# Substitutions in an antibody Fv against YtxJ

The target is the bacillithiol system protein YtxJ from Chitinophagaceae, possibly one domain of it: MQLTPLESLDQLKELSQSESKQVILKHNTTCPISKGVLQRLESTDAVIPGIATIHVLDLHAHRDVSDAIATQFGVEHQSPQLLVLQKGSCVYTEWGYDISAEATAEALEDVGN

The starting Fv, with VH and VL each numbered sequentially: VH: QVQLVQSGAEVKKPGSSVKVSCKASGGSLLSLVLSWVRQAPGQGLEWMGWISSLLDKANYAQKFQGRVIITADESSNTAYMELNSLKSEDTAVYYCAKIDLYRLGGGIYLTASLLDIWGQGTMVTVSS VL: DIVLTQTPLSLPVSLGDQASISCRSSQSLLHSDGNYLRHWYLQKPGQSPKLLIYKLSNRASGVPDRFSGSGSGTDFTLKISRVEAEDLGVYFCSQSLQPPSLTFGAGTKLELK

Predicted complex (target, then binder):
Amino acid sequence: MQLTPLESLDQLKELSQSESKQVILKHNTTCPISKGVLQRLESTDAVIPGIATIHVLDLHAHRDVSDAIATQFGVEHQSPQLLVLQKGSCVYTEWGYDISAEATAEALEDVGN
Amino acid sequence: QVQLVQSGAEVKKPGSSVKVSCKASGGSLLSLVLSWVRQAPGQGLEWMGWISSLLDKANYAQKFQGRVIITADESSNTAYMELNSLKSEDTAVYYCAKIDLYRLGGGIYLTASLLDIWGQGTMVTVSS
Amino acid sequence: DIVLTQTPLSLPVSLGDQASISCRSSQSLLHSDGNYLRHWYLQKPGQSPKLLIYKLSNRASGVPDRFSGSGSGTDFTLKISRVEAEDLGVYFCSQSLQPPSLTFGAGTKLELK
């Protein structure tokens, strides 16, 4: 999957209001677990149906965006953390080593469009 | 540190409207969910409604539905609460407060809220 | 709608006394984690309310350990082991409803005899 940076509150607003599913990864650039998670998600074998892009939030650079995610969706901050947003809601989240494209794809089958 | 600073006291006649402002500093309004709460003299606290600027979404307590309008202006980092058709029983201190949202685990998530940072309050007096 | 009933409405004390304030919800909790929907606020004379106890029993930043919260079922309680002059004011219980809404008790005024 392609990786695109998430760097601003305005970008988060657009993602949060999207009718399509939007995937965010909170990434700690100095954490081996977070680096491993990012590498697995970037792999050509990593597929989440209907998702072409993961929005990567650098936790060291953009704490305001990380805090806004936790505040708005009531999701306790974790590092690393994957979230799926759709129509103003967080419809899936996972953290740590348990983050995978396969687990995300399976969870999203139950959410619908 | 987020701080919430409200507009000054107002005196209004019955049937008129009031619009109270709540300016955030130390953080963007886009990173906040704000609630409005009022307190009549010598009385308890009464929740009025909330706004998320990030979602462009507001919701109101049933008691105030149709009389209250809660808005946000991102360019001024300011939220507003407008209460219409004022009556003497609307005489109160009106607070804005920052909502902290959290989830409870255990298979089915409960999304819940608490108010962790409060503005200084705005006295609105409704008298003929 | 859920109603919170606080008792007593007025609590005269001497400095150094123990104090206990009760709050009863009109409805039973439907979820085992529902106790964590419950909070306490203190409003000192001439001030805005401030968060005192959150998620039933957690003290907010700067709150002394003489304050404790507990509860089960429909009832939850705030205790002060030794009342000090700075503790005087009105105490409000609160319960979170559907997010982000919440409700308050009528308040308990802690005052000197």
């Amino acid at each position: 999957m392609q990786l695109t940076p998430l760097e601003s509150l305005d970008q988060l607003k657009e993602l949060s209001q999207s009718e399509s599913k939007q995937v965010i990864l909170k990434h700690n650039t100095t954490c081996p677990i977070s680096k491993g998670v990012l590498q697995r998600l970037e792999s050509t074998d990593a597929v989440i149906p209907g998702i072409a892009t993961i929005h990567v939030l650098d936790l060291h650079a953009h704490r305001d965006v990380s805090d806004a995610i936790a505040t708005q969706f009531g999701v306790e901050h974790q590092s690393p953390q994957l979230l799926v947003l759709q129509k103003g809601s967080c419809v899936y989240t996972e953290w740590g080593y348990d983050i995978s494209a396969e687990a995300t794809a399976e969870a999203l089958e139950d959410v619908g469009n | 540190q987020v701080q919430l600073v409200q507009s000054g006291a107002e005196v209004k006649k019955p049937g008129s409207s009031v619009k109270v402002s709540c300016k955030a500093s130390g953080g963007s309004l886009l990173s906040l969910v704000l609630s409005w709460v009022r307190q009549a003299p010598g009385q308890g606290l009464e929740w009025m409604g909330w706004i998320s600027s990030l979602l462009d979404k507001a919701n109101y307590a049933q008691k105030f539905q149709g009389r209250v309008i809660i808005t946000a202006d991102e360019s001024s980092n300011t939220a507003y609460m407008e209460l219409n058709s004022l009556k003497s029983e609307d005489t109160a201190v009106y607070y804005c407060a920052k909502i902290d949202l959290y989830r409870l685990g255990g298979g089915i998530y409960l999304t819940a809220s608490l108010l962790d940072i409060w503005g200084q309050g705005t006295m609105v007096t409704v008298s003929s | 709608d859920i109603v919170l009933t606080q008792t007593p409405l007025s609590l005269p004390v001497s400095l150094g006394d123990q104090a206990s304030i009760s709050c009863r919800s009109s409805q039973s909790l439907l979820h085992s984690d529902g106790n964590y929907l419950r909070h306490w606020y203190l409003q000192k004379p001439g001030q805005s309310p401030k968060l005192l106890i959150y998620k039933l029993s957690n003290r907010a930043s700067g709150v002394p350990d003489r304050f404790s919260g507990s509860g089960s079922g429909t009832d939850f309680t705030l205790k002060i082991s030794r009342v000090e002059a700075e503790d005087l004011g009105v105490y409000f219980c609160s319960q979170s409803l559907q997010p982000p809404s919440l409700t308050f008790g009528a308040g308990t005024k802690l005052e000197l005899k």

Everything said here about binding is inferred from computed structures, and neither structures nor outcomes have been measured.

Mutant 1. VH S28V and D56G are made together. VH Ser28 grazes target Leu9, while VH Asp56 forms a salt bridge with target Lys13 and a hydrogen bond to Gln17. The mutant is a far better predicted binder and becomes the baseline. VH Val28 makes no steady contact and Gly56 only brushes target Gln17, but the VH Ser53 backbone now hydrogen-bonds to that glutamine, and VH Lys57 lies against target Gly88, bonding to its backbone. An unfavorable approach of VH Glu74 to target Asp10 also disappears. Glycine may let CDR-H2 settle more comfortably, though neither substitution is tested alone.

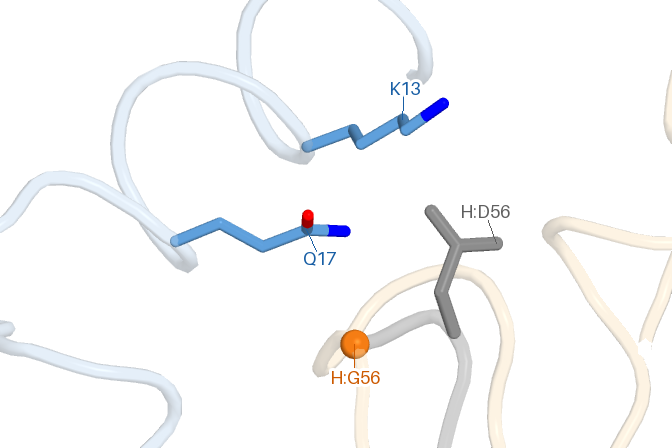
VH D56G with target Lys13 and Gln17, showing the old side chain in gray, the new residue in orange and the target in blue. Dashes in these pictures mark polar contacts in a single prediction; some don't hold up in repeat predictions, and the text doesn't count them.

Mutant 2. VH L110P is paired with VL N58K, at two positions with no steady target contact. The pair is predicted to boost binding, and both are carried forward. Neither new residue engages the target, so the contacts leave the gain unexplained.

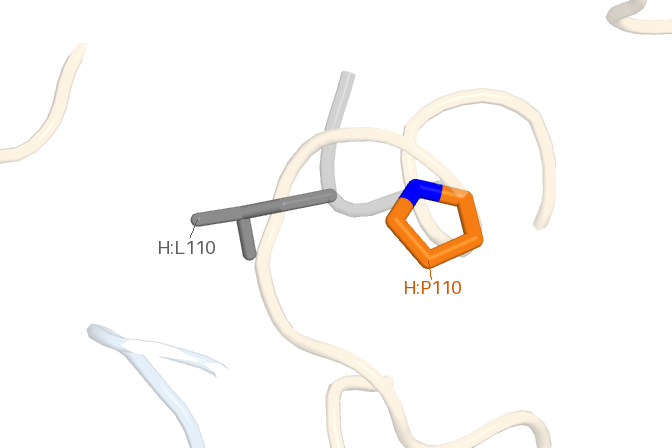
VH L110P, with the old binder laid onto the new pose.

Mutant 3. VH D100G removes a CDR-H3 aspartate that has no lasting contact with the target. This mutant is expected to be a much weaker binder, and the baseline stands. The pose shifts: VH Arg103 gains a salt bridge to target Asp67, while VH Leu101 comes away from target Gln72. The aspartate may support a loop shape that flexible glycine cannot hold.

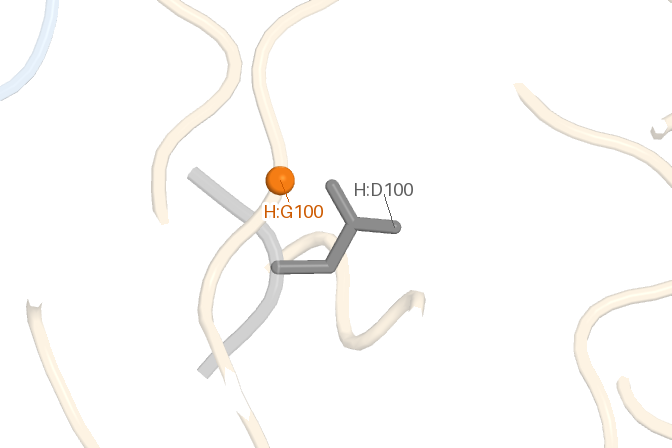
VH D100G, with no target residue near enough to draw.

Mutant 4. VH L54V and L101P replace two leucines. The first lies against target Leu12, Lys13 and Gln72, with a backbone hydrogen bond to Gln17, and the second against target Thr71 and Gln72. By the score, the result is far inferior. In a shifted pose, VH Val54 loses target Lys13 but keeps the rest, and VH Pro101 only skims target Thr71. Reduced packing at either site could be responsible.

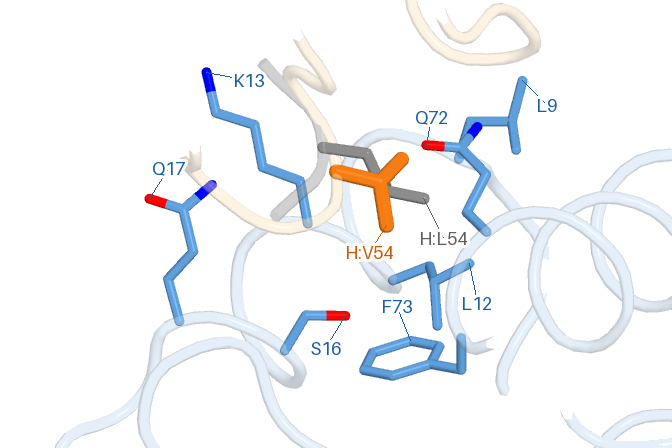
VH L54V among target residues including Leu12, Lys13, Gln17 and Gln72.

Mutant 5. VH L30Y comes with VH L55N. VH Leu30 rests on target Leu9, Asp10 and Lys13, its backbone bonding to Gln72, and VH Leu55 covers target Gln72 and Phe73. The combination is predicted to diminish binding greatly. No reliable pose emerges, so new contacts cannot be read. A bulky ring at the first site or a polar amide at the second could spoil a snug hydrophobic fit.

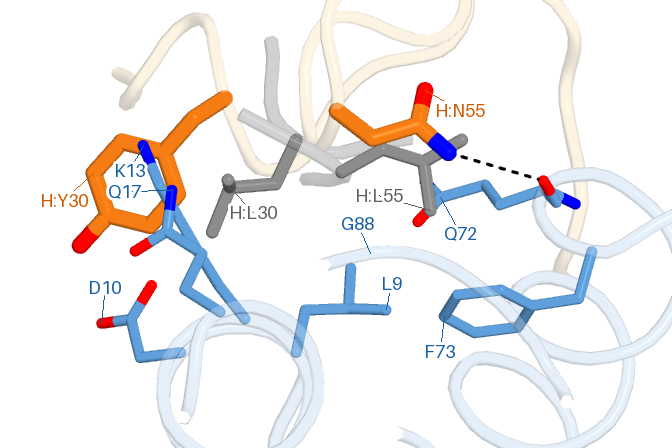
VH L30Y and L55N, with target residues including Leu9, Lys13, Gln72 and Phe73.

Mutant 6. VH S52Q and G107S enlarge two small residues. VH Ser52 hydrogen-bonds to target Gln72, and VH Gly107 lightly touches target Thr71, Gln72 and Gly74. The mutant is a far poorer predicted binder. The Fv moves, with VH Gln52 bonding to the target Gln72 backbone and VH Ser107 out of steady contact. The backbones of VH Ser31, Leu32 and Leu54 gain hydrogen bonds, but VH Leu30 loses its packing against target Leu9, Asp10 and Lys13. The added bonds apparently cannot replace that packing.

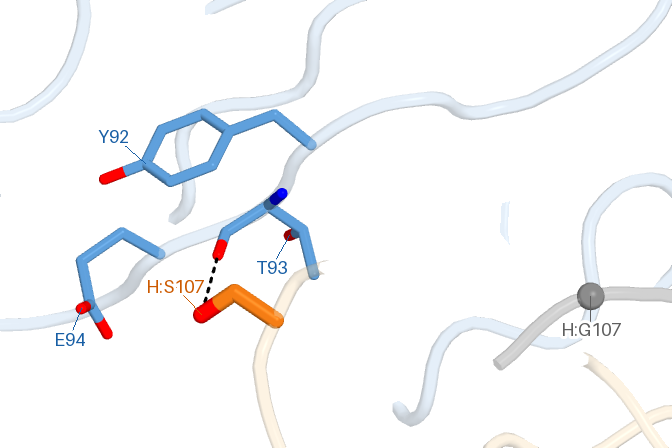
VH G107S with target Tyr92, Thr93 and Glu94, the old binder laid onto the new pose.

Mutant 7. VH S53P alters a serine whose backbone hydrogen-bonds to target Gln17. The mutant is inferior by the score. Proline keeps the bond, so the contacts offer no explanation, although its ring may constrain CDR-H2 unfavorably.

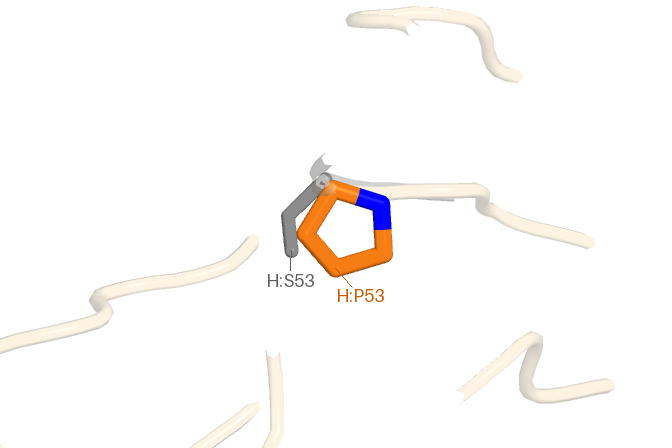
VH S53P, with no target residue in drawing range.

Mutant 8. VH G107A adds a methyl group to the glycine that brushes target Thr71, Gln72 and Gly74. A weaker binder is expected. VH Ala107 has no steady contact, and VH Leu101 no longer packs against target Gln72. Serine also lost contact here, suggesting that this part of CDR-H3 needs glycine's small size or backbone freedom.

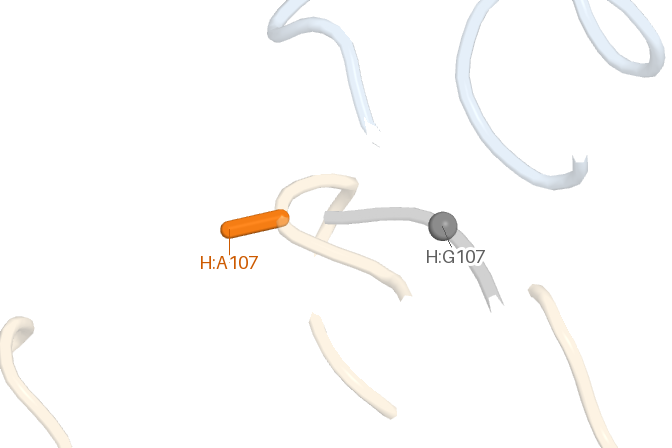
VH G107A, with the old binder superposed on the new pose.

Mutant 9. VH L30R, on its own, replaces the leucine lying against target Leu9, Asp10 and Lys13. It is predicted to diminish binding sharply, and the Fv cannot be placed with confidence. Despite the nearby target aspartate, this site seems to prefer a compact nonpolar side chain to a long charged one.

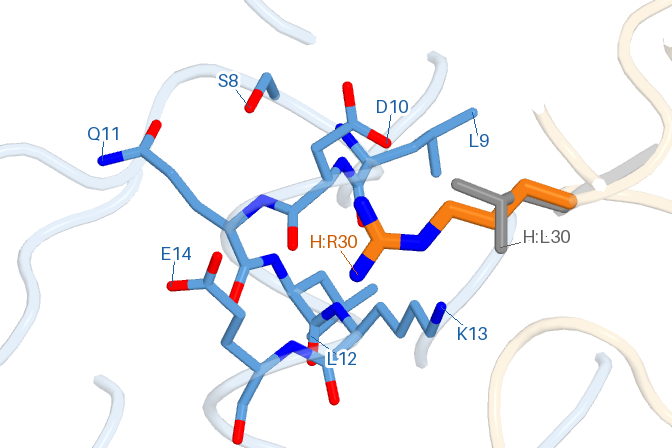
VH L30R laid onto the baseline pose, beside target residues Ser8 through Glu14.

Mutant 10. VH I108R puts a charge where isoleucine sits against target Gln72. The result is a poorer predicted binder. VH Arg108 finds no steady partner, VH Leu54 loses target Lys13, and VH Leu101 loses target Thr71. The VH Ser31 backbone gains a bond to target Gln72 and VH Arg103 settles against target Gly74, but the lost aliphatic packing probably matters more.

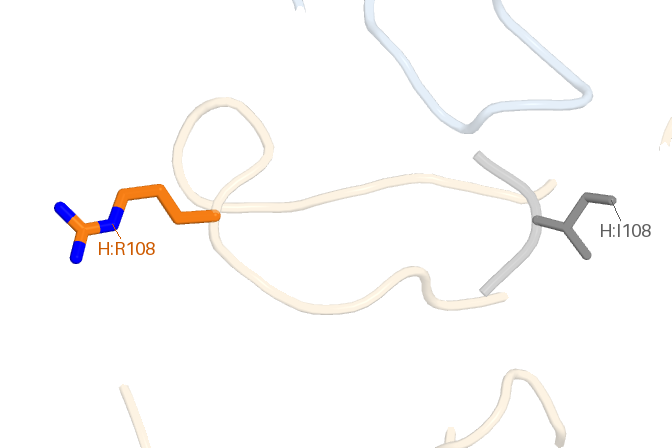
VH I108R, with the old binder laid onto the new pose.

Mutant 11. VH L55Y and G106N change the leucine over target Gln72 and Phe73 and a glycine that grazes target Gly74. The mutant is expected to be a far weaker binder. Its pose is too uncertain to interpret. Both side chains are larger, so crowding is plausible, but their effects cannot be separated.

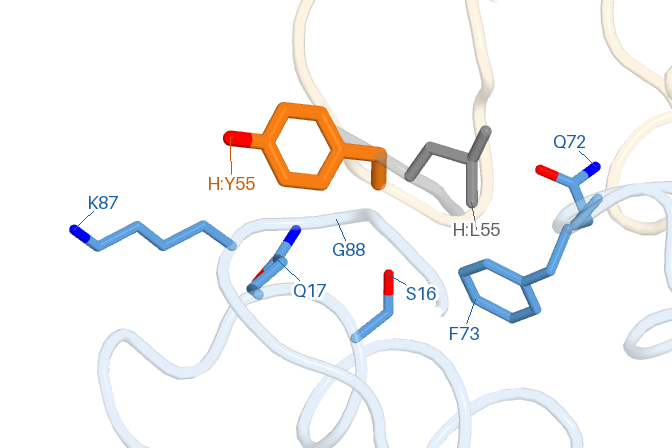
VH L55Y near target residues including Gln17, Gln72, Phe73 and Gly88.

Mutant 12. VH V33I and G106L alter a valine resting on target Gln72 and the same glycine beside target Gly74. Together they are predicted to diminish binding. VH Ile33 keeps its contact and VH Leu106 reaches target Ala70, Thr71 and Glu76, but VH Leu101 loses target Gln72. The new packing may come at the expense of the central fit.

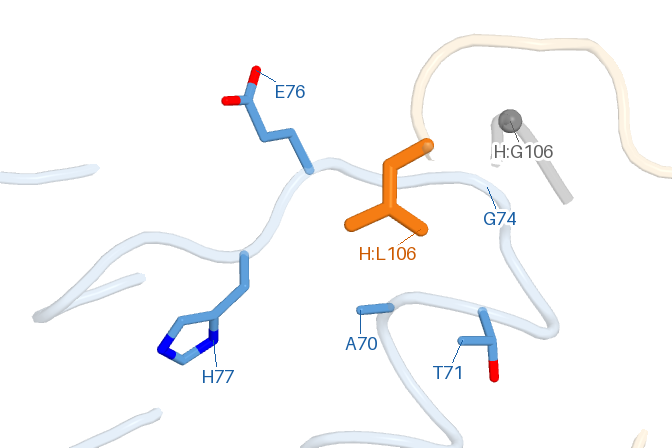
VH G106L with target Ala70, Thr71, Gly74, Glu76 and His77.

Mutant 13. VH S52V and L55N replace the serine bonded to target Gln72 and the leucine covering target Gln72 and Phe73. This is a much poorer predicted binder, with no dependable pose. Valine lacks a hydroxyl and asparagine offers less nonpolar surface, so either could upset the arrangement around that glutamine.

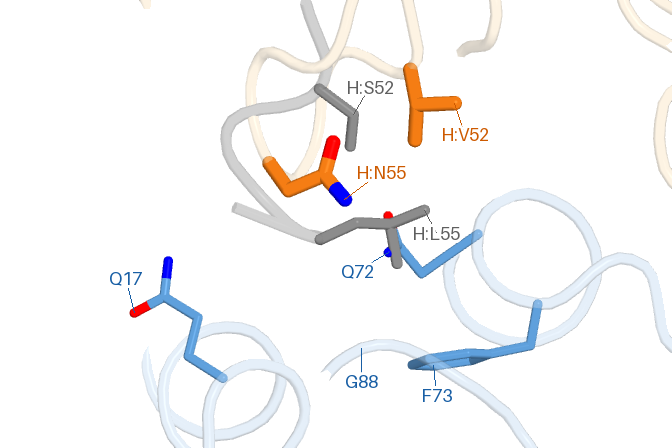
VH L55N and S52V with target Gln17, Gln72, Phe73 and Gly88.

Mutant 14. VH L115S changes a CDR-H3 leucine with no steady target contact. The mutant is superior by the score and becomes the baseline. The serine does not engage the target either, but VH Asp100 now rests against target Thr71. VH Leu101 trades its packing on that threonine for a backbone-to-backbone hydrogen bond, and VH Arg103 forms the same kind of bond with target Gly74. The effect is probably indirect, letting the loop align with the target's main chain.

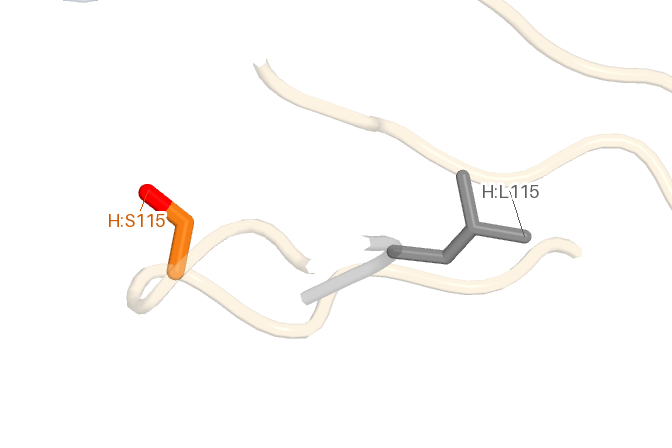
VH L115S, with the old binder superposed on the new pose.

Mutant 15. VH L30N and L101N turn two leucines into amides. The first lies on target Leu9, Asp10 and Lys13, while the second touches target Gln72 and shares a backbone bond with Thr71. A much weaker binder is expected, and no trustworthy pose is found. Losing hydrophobic surface at one or both sites is the likely cause.

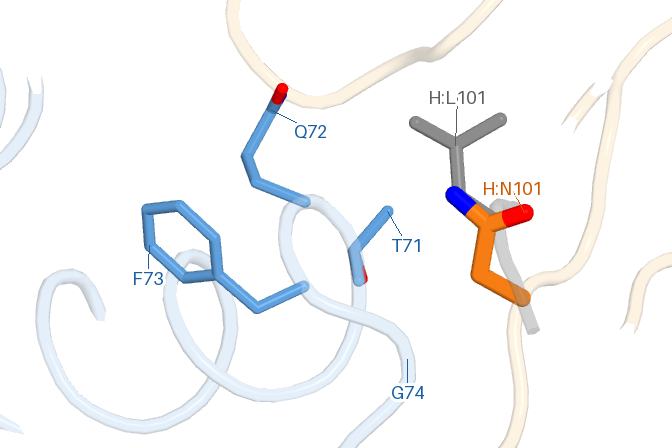
VH L101N with target Thr71, Gln72, Phe73 and Gly74.

Mutant 16. VH L30K and L32T replace the leucine on target Leu9, Asp10 and Lys13 and a neighbor that just reaches target Gln72. The mutant is far inferior by the score. VH Lys30 merely grazes target Leu9 and Gln72, and VH Thr32 remains marginal. The pose shifts, bringing VH Tyr109 onto target Leu59, Arg63 and Ser66, while CDR-H2 loses its backbone bonds to target Gln17 and its packing on Gly88. This fits a need for leucine at VH position 30, though the threonine may contribute.

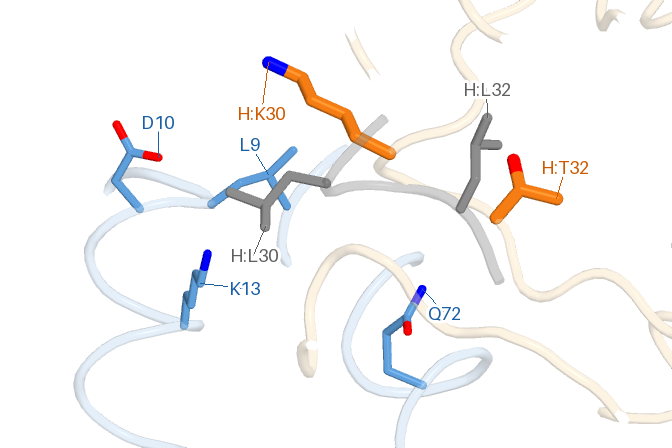
VH L30K and L32T with target Leu9, Asp10, Lys13 and Gln72.

The best design is mutant 14, carrying VH S28V, D56G, L110P and L115S with VL N58K. It is a far better predicted binder than the starting Fv, and its interface is modelled with confidence.

Its sequence: VH: QVQLVQSGAEVKKPGSSVKVSCKASGGVLLSLVLSWVRQAPGQGLEWMGWISSLLGKANYAQKFQGRVIITADESSNTAYMELNSLKSEDTAVYYCAKIDLYRLGGGIYPTASLSDIWGQGTMVTVSS VL: DIVLTQTPLSLPVSLGDQASISCRSSQSLLHSDGNYLRHWYLQKPGQSPKLLIYKLSKRASGVPDRFSGSGSGTDFTLKISRVEAEDLGVYFCSQSLQPPSLTFGAGTKLELK

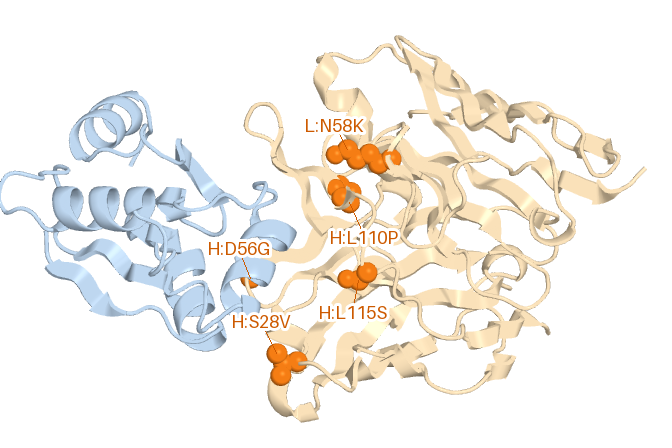
The whole final complex, with the target pale blue, the binder pale orange and side chains that differ from the start as orange spheres.

The predictions favor a VH surface that surrounds target Gln72 with aliphatic side chains, from VH Val33, Leu54, Leu55 and Leu101, plus a hydrogen bond from the small VH Ser52. VH Leu30 and Leu54 cover the target helix bearing Leu9 and Lys13. VH Glu74 forms a salt bridge with that lysine, though it again sits near target Asp10. Backbone hydrogen bonds tie VH Ser53 and Leu54 to target Gln17, and VH Leu101 and Arg103 to target Thr71 and Gly74. The long side chains of VH Lys57 and Arg103 extend the interface to target Gly88, Ser89 and Cys90.

Single substitutions argue for keeping VH Leu30, Ser53, Asp100, Gly107 and Ile108, whereas the case for VH Ser52, Leu54, Leu55 and Leu101 rests on paired changes. The predictions disfavor charged, polar or aromatic replacements for the aliphatic contact residues, and added bulk at the CDR-H3 glycines tested. They favor leaving that core intact and changing peripheral or noncontacting positions, some of which seem to help the loops make backbone hydrogen bonds to the target.